Mutating a nanobody against a META domain-containing protein

The target is a META domain-containing protein from Gemmobacter: MKRPVLATTTVLAATLSLAACQPTSEATPSSEAVAKEWQLVGFSGDSLPPRVTMDLREAGKASGQAPCNRWFGAVEGSLPDFRIGQAGATRMACPDLEAEGAFLTALGQISTAAIEGDKLILTGSDGVRMEFTAKAP

The starting nanobody, numbered sequentially like the target: QVQLQESGGGLVQPGGSLRLSCAASGSSRIAYIMGWYRQAPGKQRELVAAILSSGITDYADSVKGRFTISRDNAKNTVYLQMNSLKPEDTAVYYCTAEYLYPAKAYWGQGTQVTVSS

Predicted structure:
């Protein structure tokens, strides 16, 4: 059956595509919006790792505080694609090493960054999600 | 077993420079992370700088812009160039190297850096 009404449905599909492409929640975050110092306030794991920060002000690098140690790694991808490549942390003993391990493992699963209001939202495989709020300059 | 040997410490005037070196011996694989910690009298040991085998670096805020960490993977050696030294940089500086599989960190014996008139 040839589509004599396809032009009408195509116009509706085109308008649906524009409606489906509303930019608010799917918008690519700007590098300026991401390039801040952040504090972890939400975490998909069993408990929130304490004292976690992420500094994204240096292009191509992520660094910060993990529960016990400083952590750092290369930022890979073009936003909204966002990965921490070779992330590492130095090894000083402290009571929160299990929480640090959970954070660093989750960090390795991140693939996407978004800005929602004042929060940086990182998501990735296996339902991994981290929520950060900006630290004051 | 991996052993770390620091060198390059000493006495220097404020504003001066020192270069610390640390070689890992004992065999083998490139350390995943190499770095420098320091401990001043009466203070806890703190990270100064660290560098991944990929070359990505991290610094304590108190030394950014003055200190530069680098490594030579072929020699299993890490360096710390310390410029514009201040009396507050006086400490014992400890080299570290961390390997993955199994995860294991090694520490040097430390080298004294003293910044004083």
């Amino acid at each position: 059956m040839k589509r004599p009404v396809l032009a009408t449905t195509t116009v509706l599909a085109a308008t649906l595509s524009l409606a489906a492409c509303q930019p608010t929640s799917e918008a690519t975050p700007s590098s300026e919006a991401v390039a801040k110092e952040w504090q972890l306030v939400g975490f998909s794991g069993d408990s929130l790792p304490p004292r976690v920060t992420m500094d994204l002000r240096e292009a191509g690098k992520a660094s910060g505080q993990a529960p016990c140690n400083r952590w750092f790694g290369a930022v890979e991808g073009s936003l909204p694609d966002f990965r921490i490549g070779q992330a590492g942390a130095t090894r000083m003993a402290c009571p929160d090493l299990e929480a640090e391990g959970a954070f660093l493992t989750a960090l390795g699963q991140i693939s996407t960054a978004a800005i929602e209001g004042d929060k940086l939202i990182l998501t990735g495989s296996d339902g991994v999600r981290m929520e950060f709020t900006a630290k004051a300059p | 077993q991996v052993q770390l040997q620091e060198s390059g410490g000493g006495l220097v005037q404020p504003g001066g420079s020192l270069r610390l070196s640390c070689a890992a011996s004992g065999s083998s694989r490139i350390a995943y992370i190499m770095g420098w910690y320091r401990q001043a009298p009466g203070k806890q040991r703190e990270l100064v700088a660290a560098i991944l085998s990929s070359g990505i670096t991290d610094y304590a805020d108190s030394v950014k812009g003055r200190f530069t960490i680098s490594r030579d993977n072929a020699k299993n050696t890490v360096y710390l160039q310390m410029n514009s030294l201040k009396p507050e940089d006086t400490a014992v500086y400890y080299c570290t190297a961390e390997y993955l599989y199994p995860a294991k960190a090694y520490w040097g014996q430390g080298t004294q850096v003293t910044v004083s008139s």

Every structure here is a computed model, and every binding outcome is a prediction drawn from those models rather than a measurement.

1. Changing isoleucine 56 to leucine and aspartate 58 to tyrosine in CDR2, with alanine 103 to tyrosine in CDR3, sharply decreased predicted affinity. Ile56 had rested on the target's Phe72, Gly73 and Ala74, and Asp58 had formed salt bridges with target Lys61 and Arg70. Losing that charge may have hurt, but the variant could not be placed reliably.

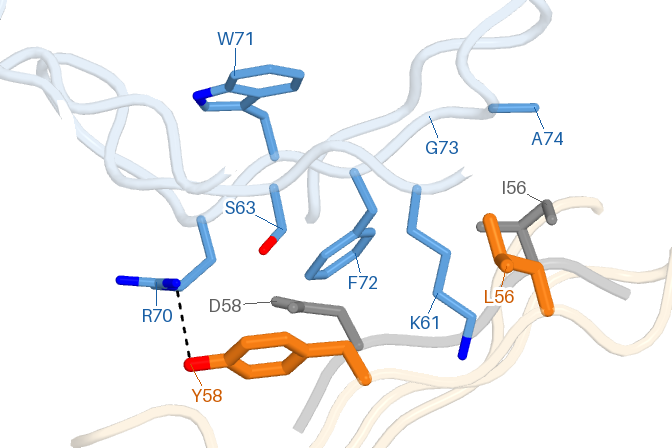
Positions 56 (Ile to Leu) and 58 (Asp to Tyr) near target Lys61, Arg70 and Phe72, with old side chains gray, new ones orange and target residues blue. Throughout, dashed lines are the polar contacts of just the one model drawn; the description keeps to bonds found in a majority of the models.

2. Tyrosine 32 to valine in CDR1, with leucine 52 to isoleucine in CDR2, was predicted to weaken binding. Ile52 kept leucine's contacts with target Phe72 and Gln86. The shorter Val32 lost tyrosine's packing on target Gly88 and its hydrogen bond to the Ala87 backbone, a plausible cause, though contacts also disappeared elsewhere.

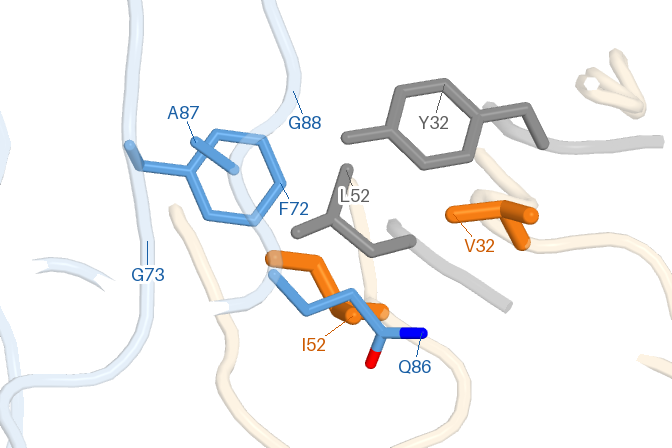
Tyr32 to Val and Leu52 to Ile beside target Phe72 and Gln86 through Gly88.

3. Alanine 50 to threonine and serine 54 to glutamine, both in CDR2, greatly reduced predicted binding. Ala50 had lain against target Phe72, while Ser54 hydrogen-bonded to target Gln86. Larger side chains may have crowded these spots, but no dependable model emerged to show it.

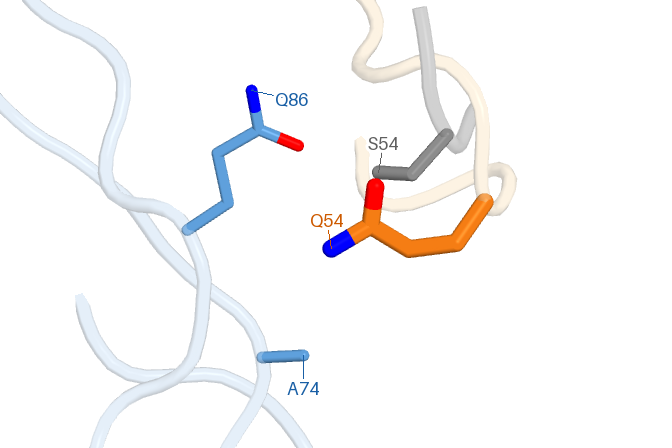
Ser54 to Gln near target Ala74 and Gln86.

4. With isoleucine 33 to methionine in CDR1 and leucine 52 to tyrosine, predicted affinity fell steeply. Ile33 had covered the target's Gly88 and Ala89, and Leu52 its Phe72 and Gln86. The longer replacements might fit poorly against these strands, although the variant's position remained uncertain.

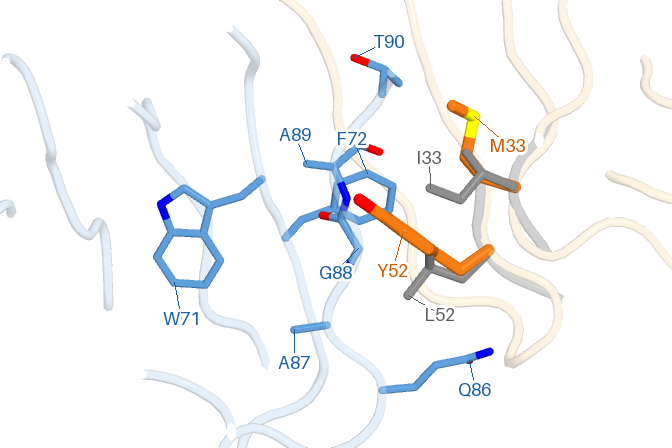
Ile33 to Met and Leu52 to Tyr, overlaid on the earlier pose, near target Phe72 and Gln86 through Thr90.

5. Combining isoleucine 33 to leucine, alanine 50 to glycine and isoleucine 51 to proline was predicted to weaken binding severely. No trustworthy complex resulted. Glycine removed the methyl group that had met target Phe72, and a neighboring proline could have distorted the start of CDR2.

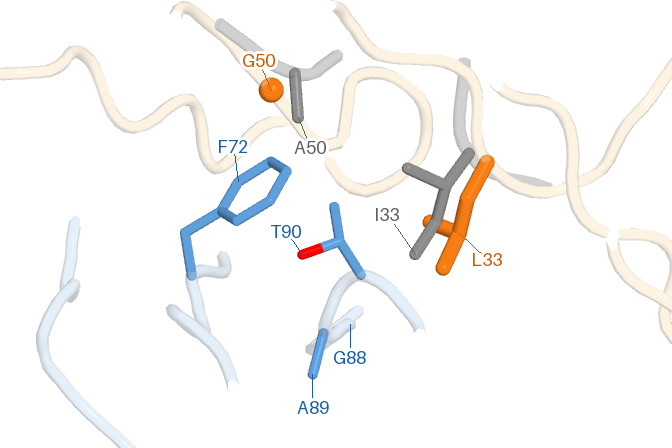
Ile33 to Leu and Ala50 to Gly, overlaid on the earlier pose, near target Phe72 and Gly88 through Thr90.

6. Isoleucine 56 to asparagine, with glutamate 98 to arginine in CDR3, brought a large decrease in predicted affinity. Glu98 had formed a salt bridge with target Arg91, which another arginine would be expected to repel. Asn56 also made a hydrophobic contact residue polar. The model was too uncertain to separate these effects.

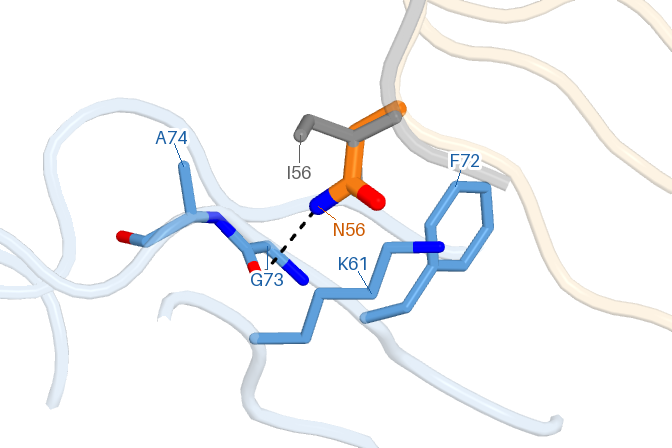
Ile56 to Asn beside target Lys61, Phe72, Gly73 and Ala74.

7. After isoleucine 51 to threonine and tyrosine 59 to phenylalanine in CDR2, predicted binding was essentially unchanged. Thr51 only grazed target Phe72, as isoleucine had, and Phe59 gave up a marginal contact with target Arg70. Neither mutation was kept.

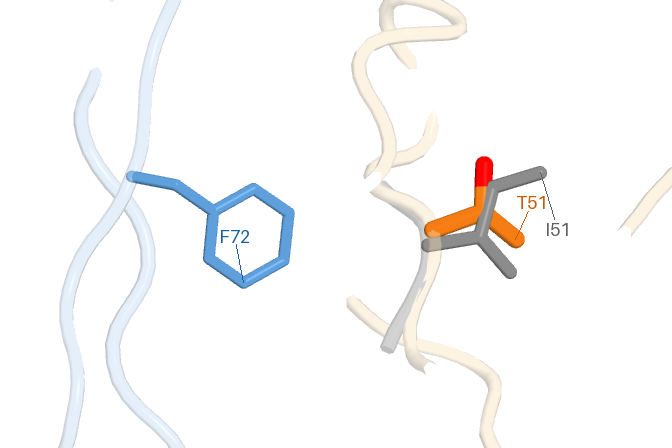
Ile51 to Thr near target Phe72.

8. The CDR2 mutations serine 53 to glycine, serine 54 to alanine and threonine 57 to phenylalanine strongly reduced predicted binding. Both serines had hydrogen-bonded to target Gln86, and Thr57 to target Lys61 through its backbone. Removing the serine hydroxyls may have mattered, but the variant found no convincing placement.

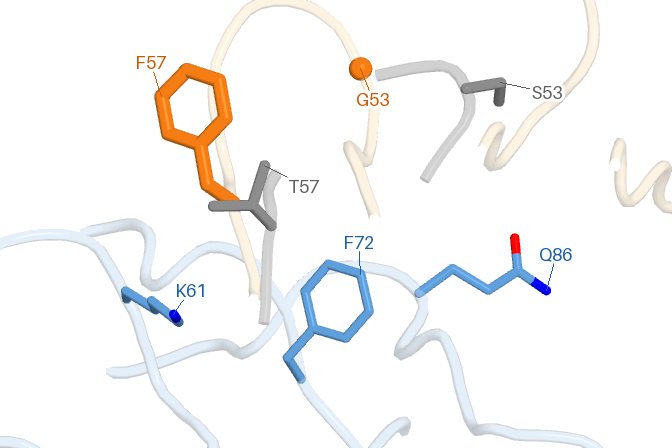
Ser53 to Gly and Thr57 to Phe near target Lys61, Phe72 and Gln86.

9. Isoleucine 51 to valine left predicted affinity about the same and was not carried forward. Like isoleucine and threonine, valine merely brushed target Phe72, suggesting that these branched side chains are interchangeable here.

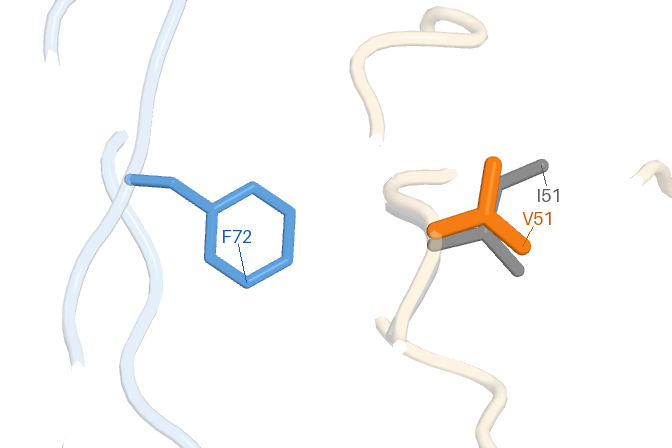
Ile51 to Val near target Phe72.

10. Alanine 103 to proline made no appreciable difference to predicted binding. Alanine's faint contact with target Arg91 disappeared, while the nanobody's Tyr32 gained a hydrogen bond to the target's Gln86 backbone. The starting sequence remained the best design so far.

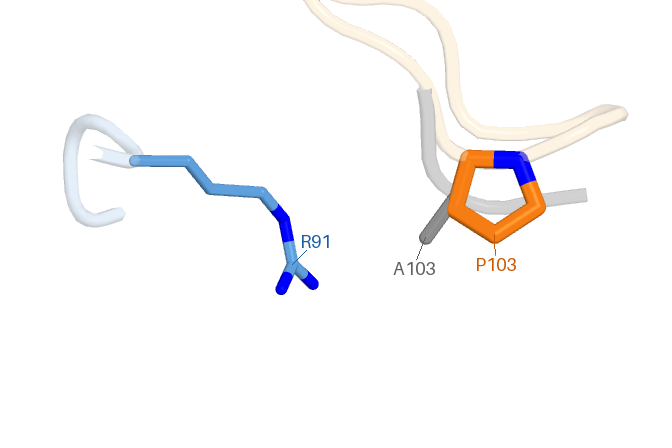
Ala103 to Pro near target Arg91.

11. Pairing tyrosine 32 to glutamine with aspartate 58 to valine decreased predicted affinity greatly. This removed both the ring that lay on target Gln86 and Gly88 and the charge that engaged target Lys61 and Arg70. Without a reliable complex, either could be responsible.

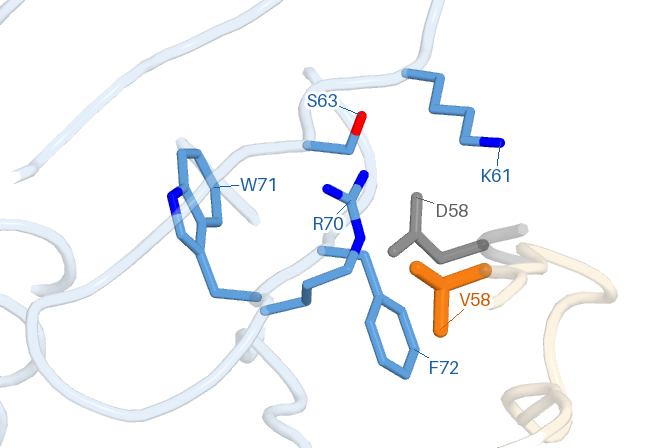
Asp58 to Val among target Lys61, Ser63, Arg70 and Phe72.

12. Leucine 100 to lysine and alanine 103 to threonine, both in CDR3, were predicted to strengthen binding. The contacts offer little explanation. Leu100 had no lasting partner, Lys100 brought a like charge near target Arg91, and Thr103 just skimmed that arginine. Elsewhere, the nanobody's Tyr32 gained packing on target Ala87, and its Ile33 traded target Gly88 for Phe72. This became the best design so far.

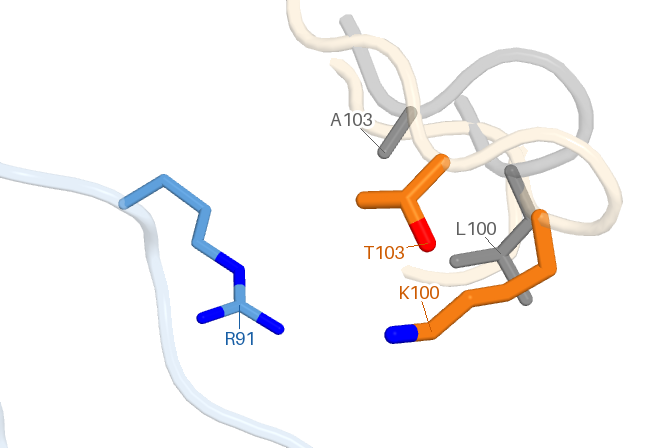
Leu100 to Lys and Ala103 to Thr near target Arg91.

13. Added to that design, aspartate 58 to asparagine reduced predicted binding sharply. Asn58 still lay against target Phe72, but the neutral amide lost the salt bridges to target Lys61 and Arg70. In this pose, the charge seemed important when nothing replaced it.

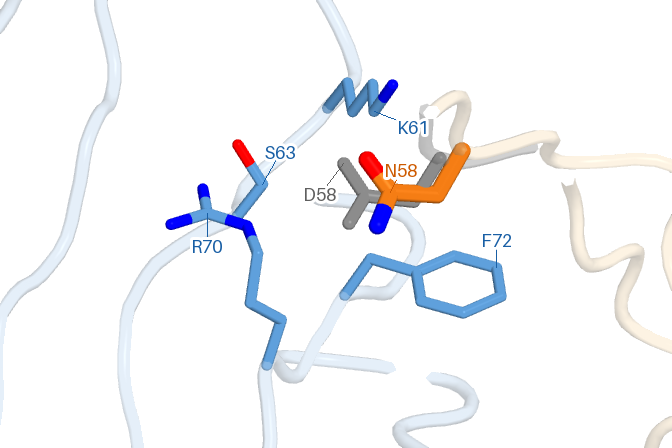
Asp58 to Asn beside target Lys61, Ser63, Arg70 and Phe72.

14. Predicted affinity decreased with isoleucine 33 to aspartate. Asp33 formed a salt bridge with target Arg91 but gave up isoleucine's packing on target Phe72, Ala89 and Thr90. The nanobody's framework Tyr37 also lost hold of target Thr90 and Met92. The new ion pair apparently could not repay the lost packing.

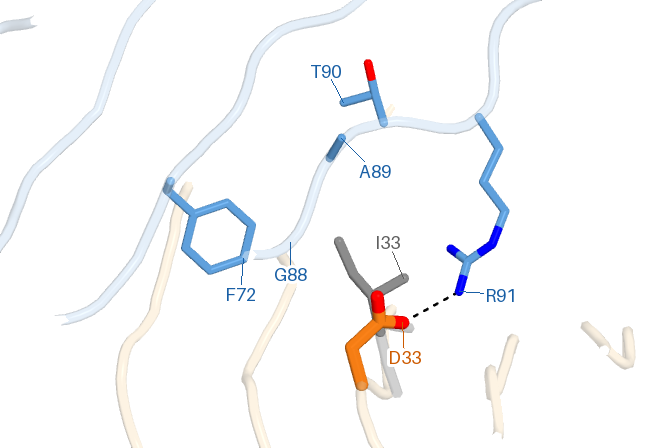
Ile33 to Asp near target Phe72 and Gly88 through Arg91.

15. Arginine 29 to phenylalanine in CDR1, aspartate 58 to asparagine and tyrosine 101 to tryptophan in CDR3 together improved predicted binding. The pose shifted. Whereas Tyr101 had no consistent contact, Trp101 lay against Gly101, Leu104 and Thr105 of a target helix and made a backbone-to-backbone hydrogen bond with target Ala87. Asn58 now hydrogen-bonded to target Lys61, the nanobody's Tyr32 let go of target Gln86 and Ala87, and position 29 stayed off the interface. Since Asn58 alone had been unfavorable, the tryptophan's new foothold is a likely explanation, though it was never tested separately. All three mutations were carried forward.

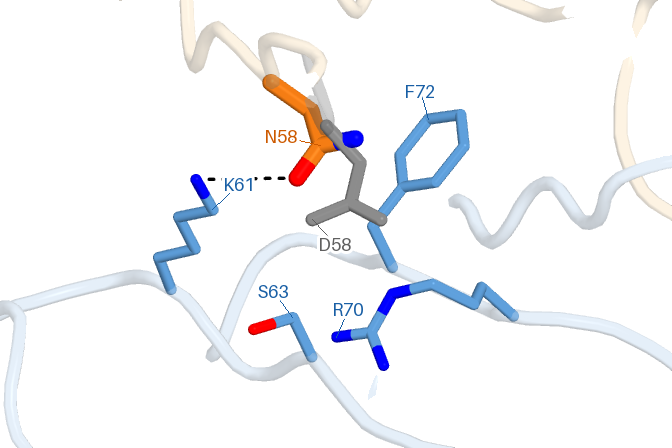
Asp58 to Asn with target Lys61, Ser63, Arg70 and Phe72.

16. Asparagine 58 to phenylalanine increased predicted affinity. The ring gave up the hydrogen bond to target Lys61 but packed across target Lys61, Ser63, Phe72 and Gly73. With the salt bridges already gone and the pose shifted, broad coverage of these strands seemed worth more than a polar contact. This variant became the best design so far.

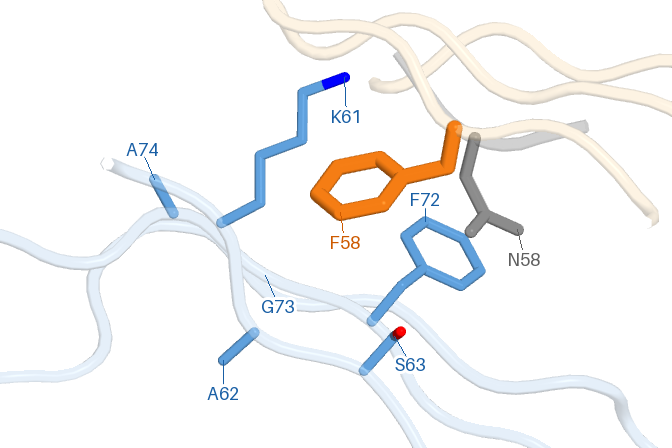
Asn58 to Phe against target Lys61 through Ser63 and Phe72 through Ala74.

17. Isoleucine 33 to threonine, with alanine 50 to threonine, was predicted to weaken binding considerably. Thr50 still met target Phe72, but the smaller, more polar Thr33 kept little of isoleucine's packing on target Phe72, Gln86 and Ala87. The nanobody's Ala31 and Tyr99 also lost backbone hydrogen bonds to target Gln86. Looser packing at 33 is a reasonable suspect, although Thr50 may have contributed.

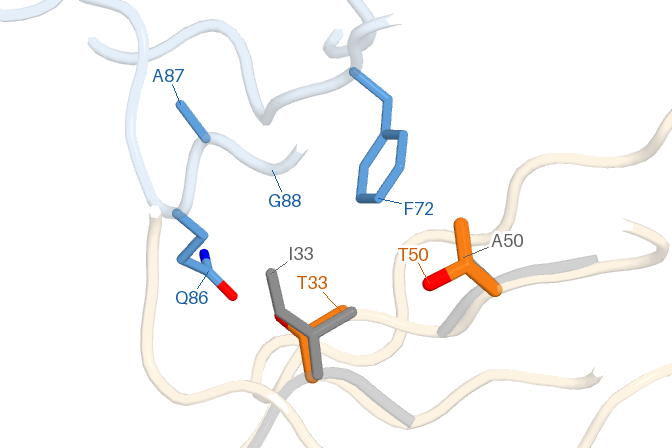
Ile33 to Thr and Ala50 to Thr near target Phe72 and Gln86 through Gly88.

The best design overall was variant 16, which carried Phe29, Phe58, Lys100, Trp101 and Thr103. Its interface was modeled with confidence, and its predicted binding was far stronger than that of the starting nanobody.

Its sequence: QVQLQESGGGLVQPGGSLRLSCAASGSSFIAYIMGWYRQAPGKQRELVAAILSSGITFYADSVKGRFTISRDNAKNTVYLQMNSLKPEDTAVYYCTAEYKWPTKAYWGQGTQVTVSS

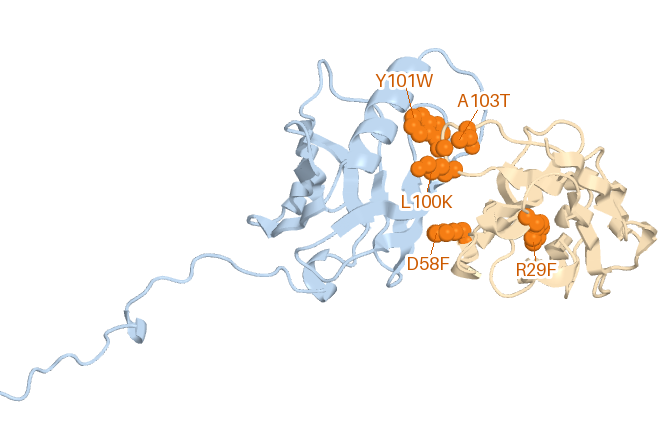
The final complex, with the target pale blue, the nanobody pale orange and the side chains that differ from the start as orange spheres.

For this target, the predictions favor hydrophobic cover around its Phe72, supplied by the nanobody's Ile33, Leu47, Ala50, Leu52 and Phe58. They also favor a large aromatic at nanobody position 101, where tryptophan reached the target helix at Gly101 and Leu104. Polar contacts complete the modeled interface: the nanobody's Ser53 and the backbones of Ala31 and Tyr99 hydrogen-bonded to target Gln86, the Thr57 backbone bonded to target Lys61, and Glu98 paired with target Arg91.

What position 58 needed seemed to depend on its setting. The original pose favored aspartate facing target Lys61 and Arg70, while phenylalanine beat asparagine in the shifted pose that came with Trp101. Position 51 tolerated valine or threonine, and 103 was also accommodating.

The predictions argue against trading Ile33's packing for a charge, or neutralizing Asp58 without compensating contacts. More tentatively, because these mutations came in combinations, they discourage other replacements at 33, resizing Ala50, putting proline at 51, removing the CDR2 serine hydroxyls and reversing the charge of Glu98.